# Nanobody mutations at the surface of a HigA antitoxin

The target was a HigA family addiction module antidote protein, the antitoxin of a bacterial toxin-antitoxin pair. Its site combined hydrophobic and acidic helical surfaces with neighboring loops, including a stretch near the N-terminus.

Target sequence: MAKRKKLPPVHPGEVLREDYLIPAGVTVNALALALRVPVSRMYDIVNCRRAITPETALRLARHLGTSPEFWLGLQSDYDLEKAQEELEERIQREVQPRERAA

Starting nanobody (VHH), 118 residues: QVQLVESGGGLVQAGGSLRLSCAASGSVSNILLTGWYRQAPGKERELVAAILSSNGSTYYADSVKGRFTISRDNAKNTVYLQMNSLKPEDTAVYYCAALIRRSSIQYWGQGTQVTVSS

Folding the sequences together gives this model.
């Protein structure tokens, strides 16, 4: 079996595309118009090149009937996992856990 | 790998309630999102409800909002769908699915039939 490459963290754009747009037959253009956001911004989100901001999360929440925390939680999970990949070894060298009382 | 086992389906009269369970085993710490989907005959599969592992926030389809509740018991690695005020239109096979961290792969259960008679 070929060696596994580390896959990137799941971006919220992937969830929006795979769990909403594709199954519902909704185009990126149609979603952008419904949310009143620029089409290019929506394409960047769906192609996992742009973060879901709080404003976009609020628009998605109203349109799809979610909480904004659903989208922001997915974004926060993505951001944390990306930061772990890039910074965790450096942080472990530079910052020590606080000692606990015995 | 994650295995999902649904239970709790059955026949119920309109206005009744059912609680579906989705028990997860295997690499359960890798689950990012757990969802319930349903598929009625001749229709496409639709997402009904989902719960995010990291913060417990939820998603509901409009057709079930206010009637269905998704919840999670972390000690049992089980996600529930409480279905109240059931309608004949809710008749479908209900599937549990889990989206895995660092993978686009969803794992699916076998499905459980829910039939709501008028």
């Amino acid at each position: 079996m070929a060696k596994r490459k580390k896959l990137p963290p799941v971006h919220p754009g992937e969830v929006l595309r795979e769990d909403y747009l594709i199954p519902a037959g909704v185009t990126v253009n149609a979603l952008a118009l419904a949310l009143r956001v620029p089409v290019s911004r929506m394409y960047d989100i769906v192609n996992c090149r742009r973060a879901i901001t709080p404003e976009t999360a609020l628009r998605l929440a109203r349109h799809l009937g979610t909480s904004p925390e659903f989208w922001l939680g997915l974004q926060s999970d993505y951001d944390l996992e990306k930061a772990q990949e890039e910074l965790e070894e450096r942080i472990q060298r530079e910052v020590q856990p606080r000692e606990r009382a015995a | 790998q994650v295995q999902l086992v649904e239970s709790g389906g059955g026949l119920v009269q309109a206005g009744g309630s059912l609680r579906l369970s989705c028990a997860a085993s295997g690499s359960v710490s890798n689950i990012l999102l757990t969802g319930w989907y349903r598929q009625a005959p001749g229709k496409e599969r639709e997402l009904v409800a989902a719960i995010l592992s990291s913060n417990g926030s939820t998603y509901y389809a409009d057709s079930v909002k206010g009637r269905f509740t998704i919840s999670r018991d972390n000690a049992k690695n089980t996600v529930y769908l409480q279905m109240n005020s059931l309608k004949p239109e809710d008749t479908a096979v209900y599937y549990c699915a889990a989206l895995i961290r660092r993978s686009s792969i969803q794992y699916w259960g076998q499905g459980t039939q829910v039939t709501v008679s008028s």

All structures and effects described here were computed, and none was confirmed by experiment. Residues are numbered sequentially along each chain, without an antibody numbering scheme. Every round mutated the baseline, the best binder up to that point, and was compared with it.

## CDR2 and the surface around target F70 and D19

Round 1 tested L52->M, which was predicted to diminish binding sharply. In the starting binder, this CDR2 leucine lay against target F70, G73 and L74. The methionine variant could not be placed on the target with confidence. Methionine is also hydrophobic, but longer and unbranched, which suggested that shape mattered here.

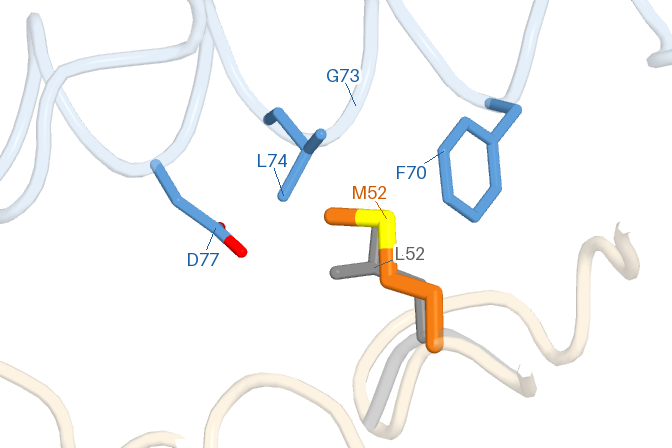
L52->M beside target F70, G73, L74 and D77, with the old side chain gray, the new one orange and target residues blue. The close-ups each come from a single predicted structure, whose polar contacts are dashed; the text goes by what most predictions agree on, which may be fewer bonds.

With Y59->W + R101->K in round 2, the modelled interaction got stronger, and both mutations entered the baseline. CDR2 Y59 had rested on target T66 and F70; tryptophan kept these and also reached Y20, L64 and W71. In CDR3, position 101 traded a salt bridge with target E81 for a backbone-to-backbone hydrogen bond with V10. The larger ring plausibly covered more hydrophobic surface, although the two effects were not separated.

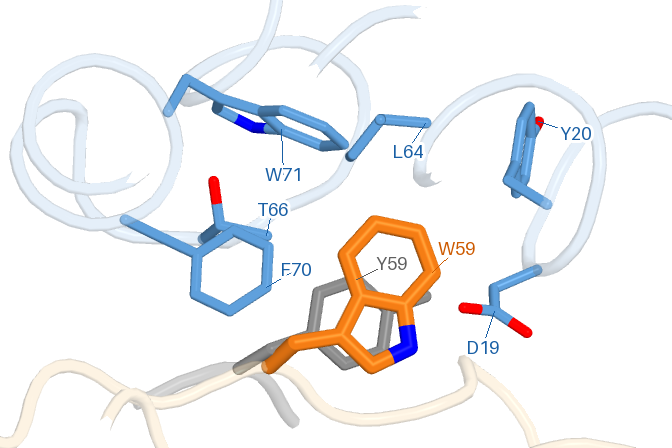
Y59->W with target D19, Y20, L64, T66, F70 and W71.

Round 3 introduced Q106->R, which was computed to be favorable and was retained. The CDR3 glutamine had no lasting partner, whereas arginine formed a salt bridge with target D19. Binder W59 also gained contact with D19, and binder R102 with target E85. A long, positive side chain appeared to suit this acidic spot.

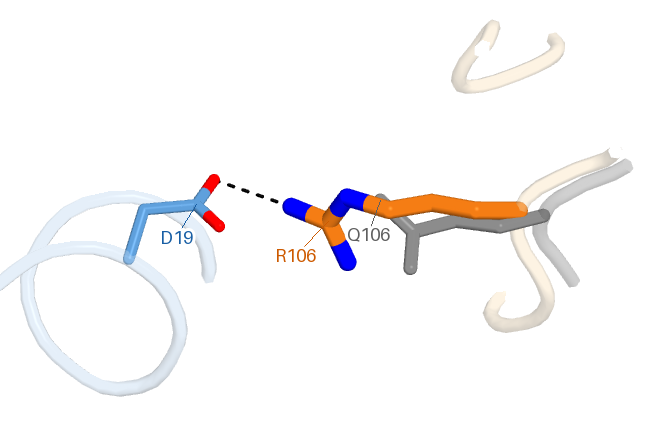
Q106->R with target D19.

L52->P, in round 4, was expected to give a much weaker binder. Leucine had been in contact with target G73 and L74, and with proline no reliable complex emerged. Proline has less reach and lacks a backbone NH, so it may have both removed packing and distorted CDR2.

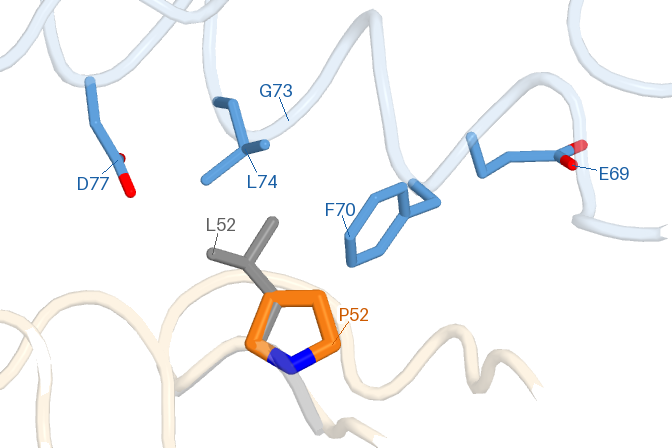
L52->P near target E69, F70, G73, L74 and D77.

## CDR1 and the CDR2 contact patch

In round 5, V28->I left predicted binding essentially unchanged and was not adopted. Neither side chain at this CDR1 position engaged the target consistently. Binder W59 lost contact with target W71, and binder R102 with target E85, at no evident cost.

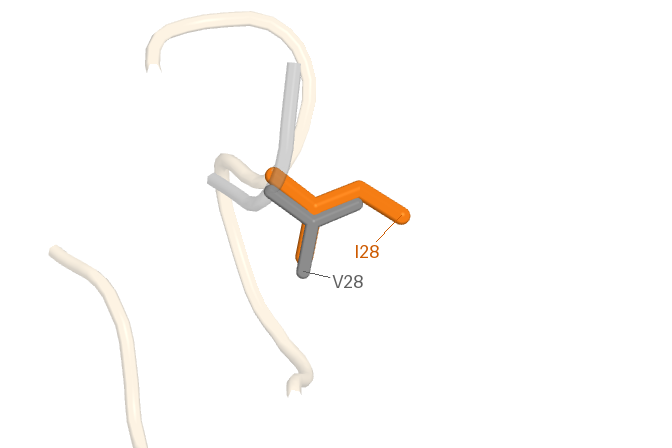
V28->I, with no target residue close enough to be drawn.

Round 6 combined L52->M + S57->M, and the modelled interaction got far weaker. Binder M52 still lay on target G73 and L74, and binder M57 on E69 and F70, but the hydrogen bond from S57 to the F70 backbone was gone. Binder W59 also lost target D19 and W71, and R102 lost E85. Since L52->M had been unfavorable alone, the cost of S57->M remained uncertain.

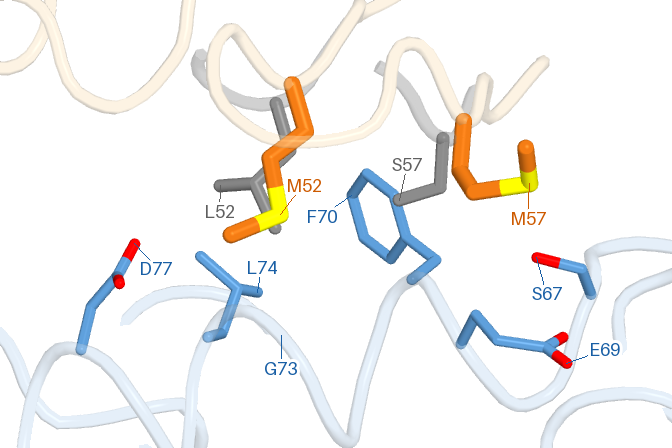
L52->M + S57->M with target S67, E69, F70, G73, L74 and D77.

N30->S made no appreciable difference to predicted binding in round 7, so the baseline stood. This CDR1 position had no stable target partner before or after, consistent with its tolerating either small polar residue.

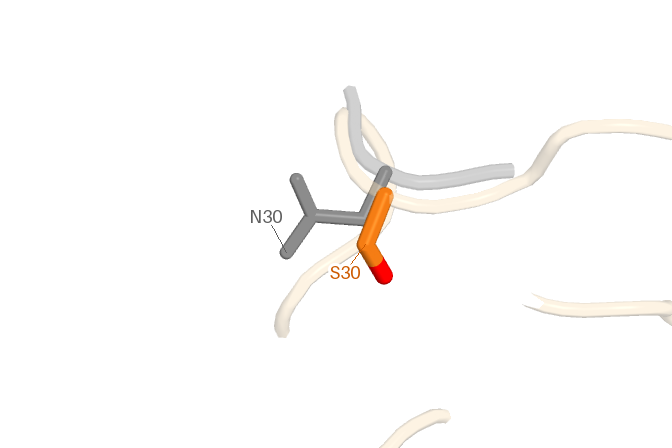
N30->S, with no target residue within drawing distance.

The round 8 pair, L52->F + R106->L, was computed to be strongly unfavorable. The baseline had used L52 against target G73 and L74 and R106 against D19; the variant had no dependable binding mode. Phenylalanine may have been too bulky for the close approach to the helix, and leucine cannot form a salt bridge. Either or both could have been responsible.

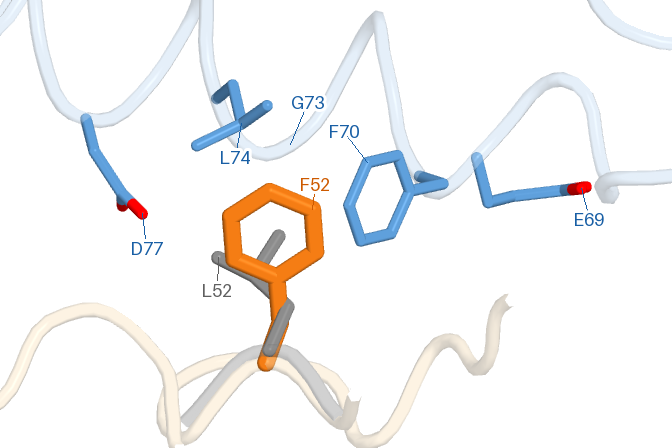
L52->F, with the variant laid onto the earlier design's pose, near target E69, F70, G73, L74 and D77.

## CDR3 along the target's N-terminal stretch, and the edges of CDR2

For L99->I + S104->N in round 9, predicted binding stayed about level, and neither was kept. Isoleucine preserved the hydrophobic contact with target V10, and asparagine, like serine, only grazed target L7 and E14. Binder R102 gained a hydrogen bond to the target L7 backbone and R106 a salt bridge with E14, while binder L47 and W59 lost contact with D19. These shifts may have offset one another.

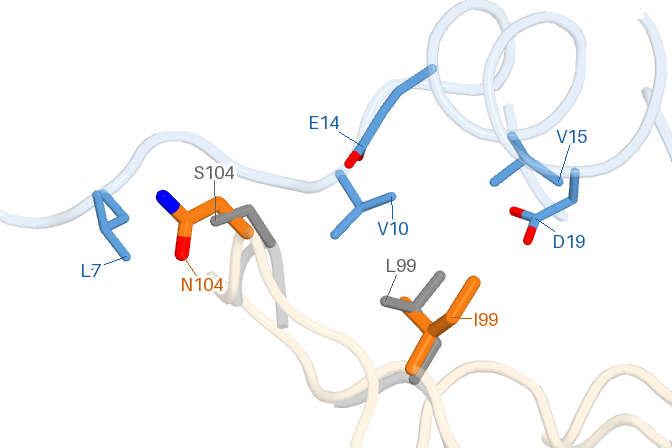
L99->I + S104->N with target L7, V10, E14, V15 and D19.

Round 10, S54->G + L99->S, was predicted to diminish binding greatly. Binder S54 had hydrogen-bonded to target D77, and L99 had covered target V10. The variant lacked both that hydroxyl and that hydrophobic side chain, and its placement became uncertain. The individual costs could not be distinguished.

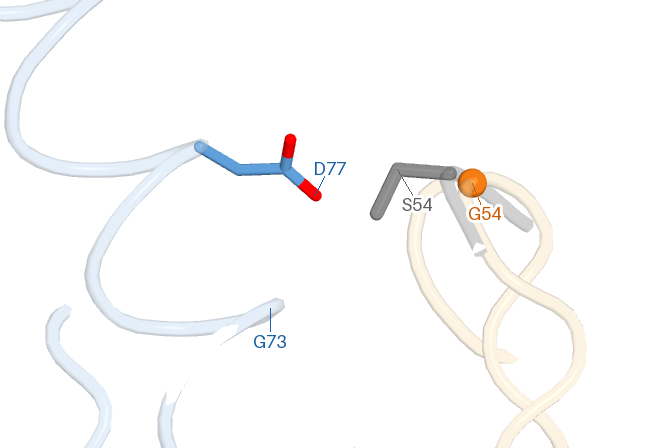
S54->G with target G73 and D77.

S103->W + R106->N was expected to make a weaker binder in round 11. Tryptophan settled against target L7, which serine had only brushed, and binder K101 regained its backbone bond with target V10. However, N106 lost the salt bridge with target D19, while binder W59 lost D19 and R102 lost E85. The added packing apparently did not make up for these losses.

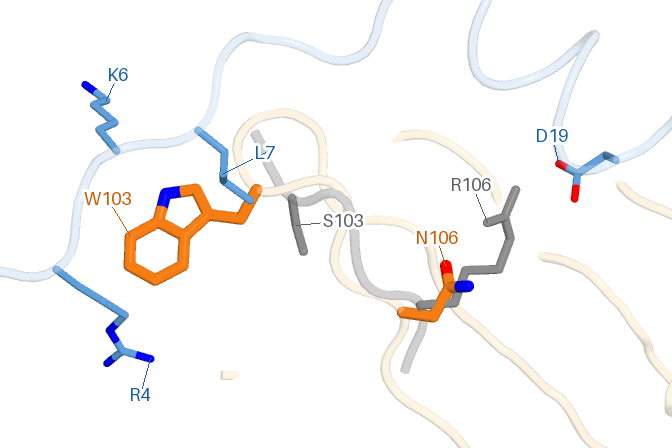
S103->W + R106->N with target R4, K6, L7 and D19.

In round 12, S57->D was computed to be highly unfavorable. Aspartate stayed against target E69 and F70, but lost serine's hydrogen bond to the F70 backbone and placed a negative charge beside E69. Repulsion and the missing bond together offered a likely explanation.

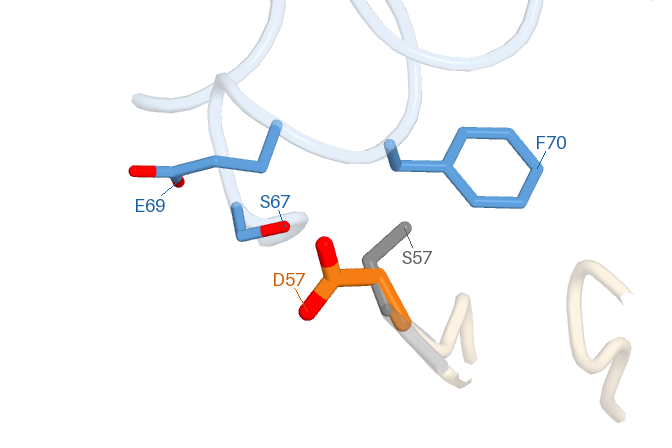
S57->D with target S67, E69 and F70.

Round 13 brought S104->R + I105->G, which was predicted to boost binding and became part of the baseline. R104 made only marginal contact with target L7, and G105 lightly touched target E14, where isoleucine had had no regular partner. Elsewhere, binder L52 regained target F70 and L47 lost D19. These small changes did not clearly explain the gain or assign it to either mutation.

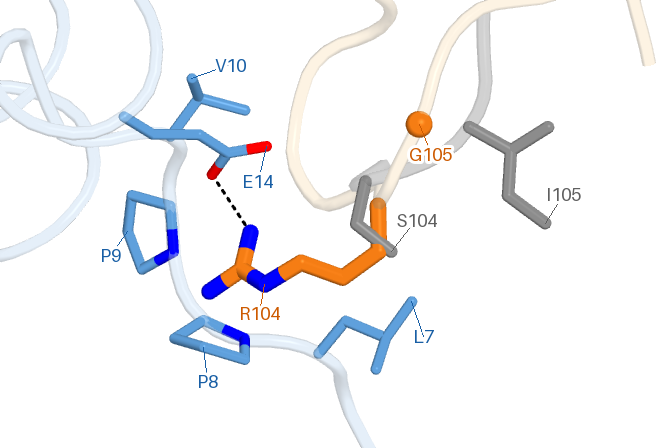
S104->R + I105->G with target L7, P8, P9, V10 and E14.

The modelled interaction got stronger with N30->S + I100->P in round 14, and both were carried forward. Position 30 remained unengaged, and P100 skimmed target V10 as isoleucine had. Nearby, binder K101 recovered its backbone bond with V10 and R102 gained contact with target P8. Binder R104 moved near the like-charged target K5, and S57 lost contact with E69. Because N30->S had been neutral on an earlier baseline, proline shaping CDR3 was the likelier cause, though it was never tested alone.

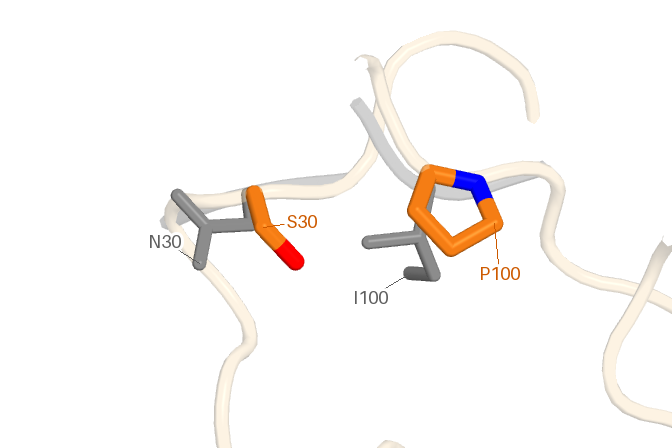
N30->S + I100->P, with no target residue near enough to be drawn.

## The target's acidic residues and V10

Round 15 paired L99->N + R102->K and was expected to yield a far weaker binder. Asparagine gave up the contact with target V10. Despite lying near target K6, binder R102 had packed along L7, P8 and P9, hydrogen-bonded to the backbone at L7 and E81, and formed salt bridges with E81 and E85. Lysine kept only the E85 bridge, suggesting that charge alone could not replace arginine's flat, hydrogen-bonding guanidinium group. Binder Y37, L52 and W59 also lost packing, and neither mutation's share could be isolated.

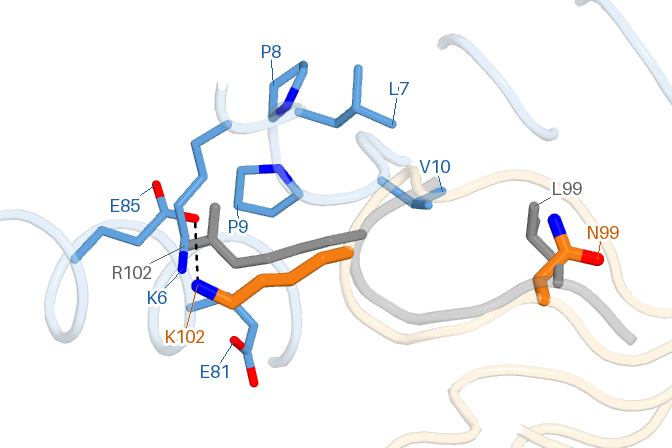
L99->N + R102->K with target K6, L7, P8, P9, V10, E81 and E85.

S54->Y + S103->D, in round 16, was predicted to diminish binding substantially. Tyrosine spread over target G73, S76 and D77 but lost serine's hydrogen bond to D77, while D103 remained peripheral near target L7 and V10. Binder K101 gained a salt bridge with D77, yet Y37 and W59 both lost target D19. The bulky ring may have shifted the binder, although the aspartate could also have contributed.

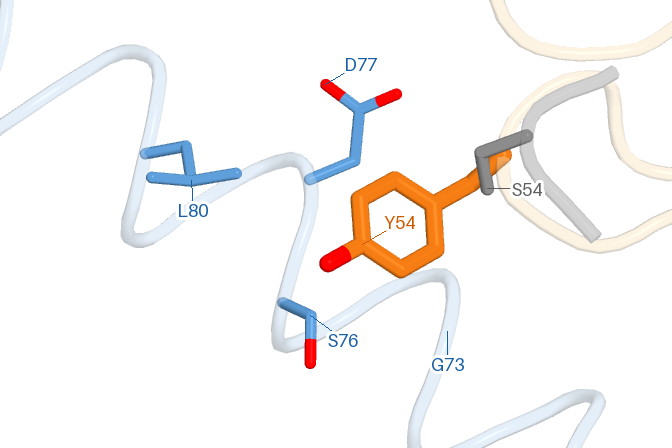
S54->Y with target G73, S76, D77 and L80.

Round 17 tested R106->N alone, and the modelled interaction got weaker. The shorter, neutral side chain lost the salt bridge with target D19 and found no other partner. Binder L47 gained packing on D19, but Y37 and W59 lost theirs, and L52 lost target F70. Together with round 3, this supported a real role for the charge pair in the model and suggested that R106->N contributed to the decline in round 11.

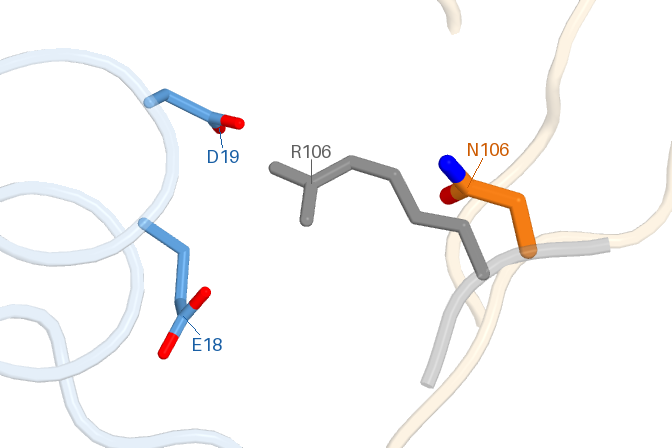
R106->N with target E18 and D19.

L32->M had no clear effect on predicted binding in round 18 and was not retained. In CDR1, methionine contacted target V10, L74 and D77 just as leucine had, and binder R104 gained contact with target P8. Unlike position 52, this site seemed to accept either hydrophobic shape.

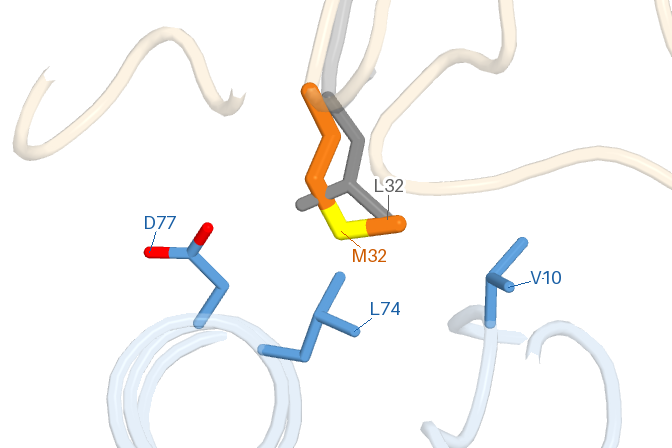
L32->M with target V10, L74 and D77.

## The full interface

The best design was the baseline from round 14, carrying N30->S + Y59->W + I100->P + R101->K + S104->R + I105->G + Q106->R. Its interface was modelled with confidence, and it was expected to be a far stronger binder than the starting nanobody.

Final sequence: QVQLVESGGGLVQAGGSLRLSCAASGSVSSILLTGWYRQAPGKERELVAAILSSNGSTWYADSVKGRFTISRDNAKNTVYLQMNSLKPEDTAVYYCAALPKRSRGRYWGQGTQVTVSS

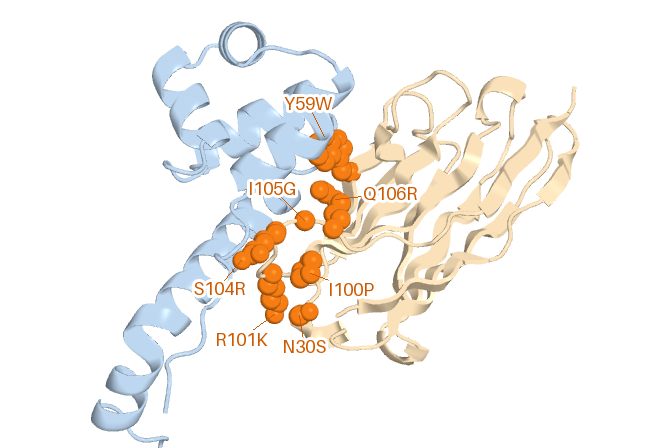
The final complex, with the target pale blue, the binder pale orange and the side chains that differ from the start as orange spheres.

The predictions favored hydrophobic coverage of the target's F70 and L74 surface, using leucine at binder position 52 and a large aromatic, tryptophan, at 59 reaching toward target Y20, L64 and W71. Over target V10, they accepted leucine or methionine at binder position 32 and leucine or isoleucine at 99. Small serines suited positions 54, beside target D77, and 57, beside target E69 and F70.

Against the acidic residues, the predictions favored arginine at binder position 106 for target D19 and at 102 for target E81, E85 and the L7 to P9 stretch. They also preferred a CDR3 containing P100, K101, R104 and G105, although each arrived as part of a pair.

The changes to avoid, on these predictions, were replacing binder L52, placing an acid at 57 and removing the positive charge at 106. Polar residues at 99, lysine at 102, and glycine or tyrosine at 54 also appeared only in strongly unfavorable variants, but always alongside a second mutation.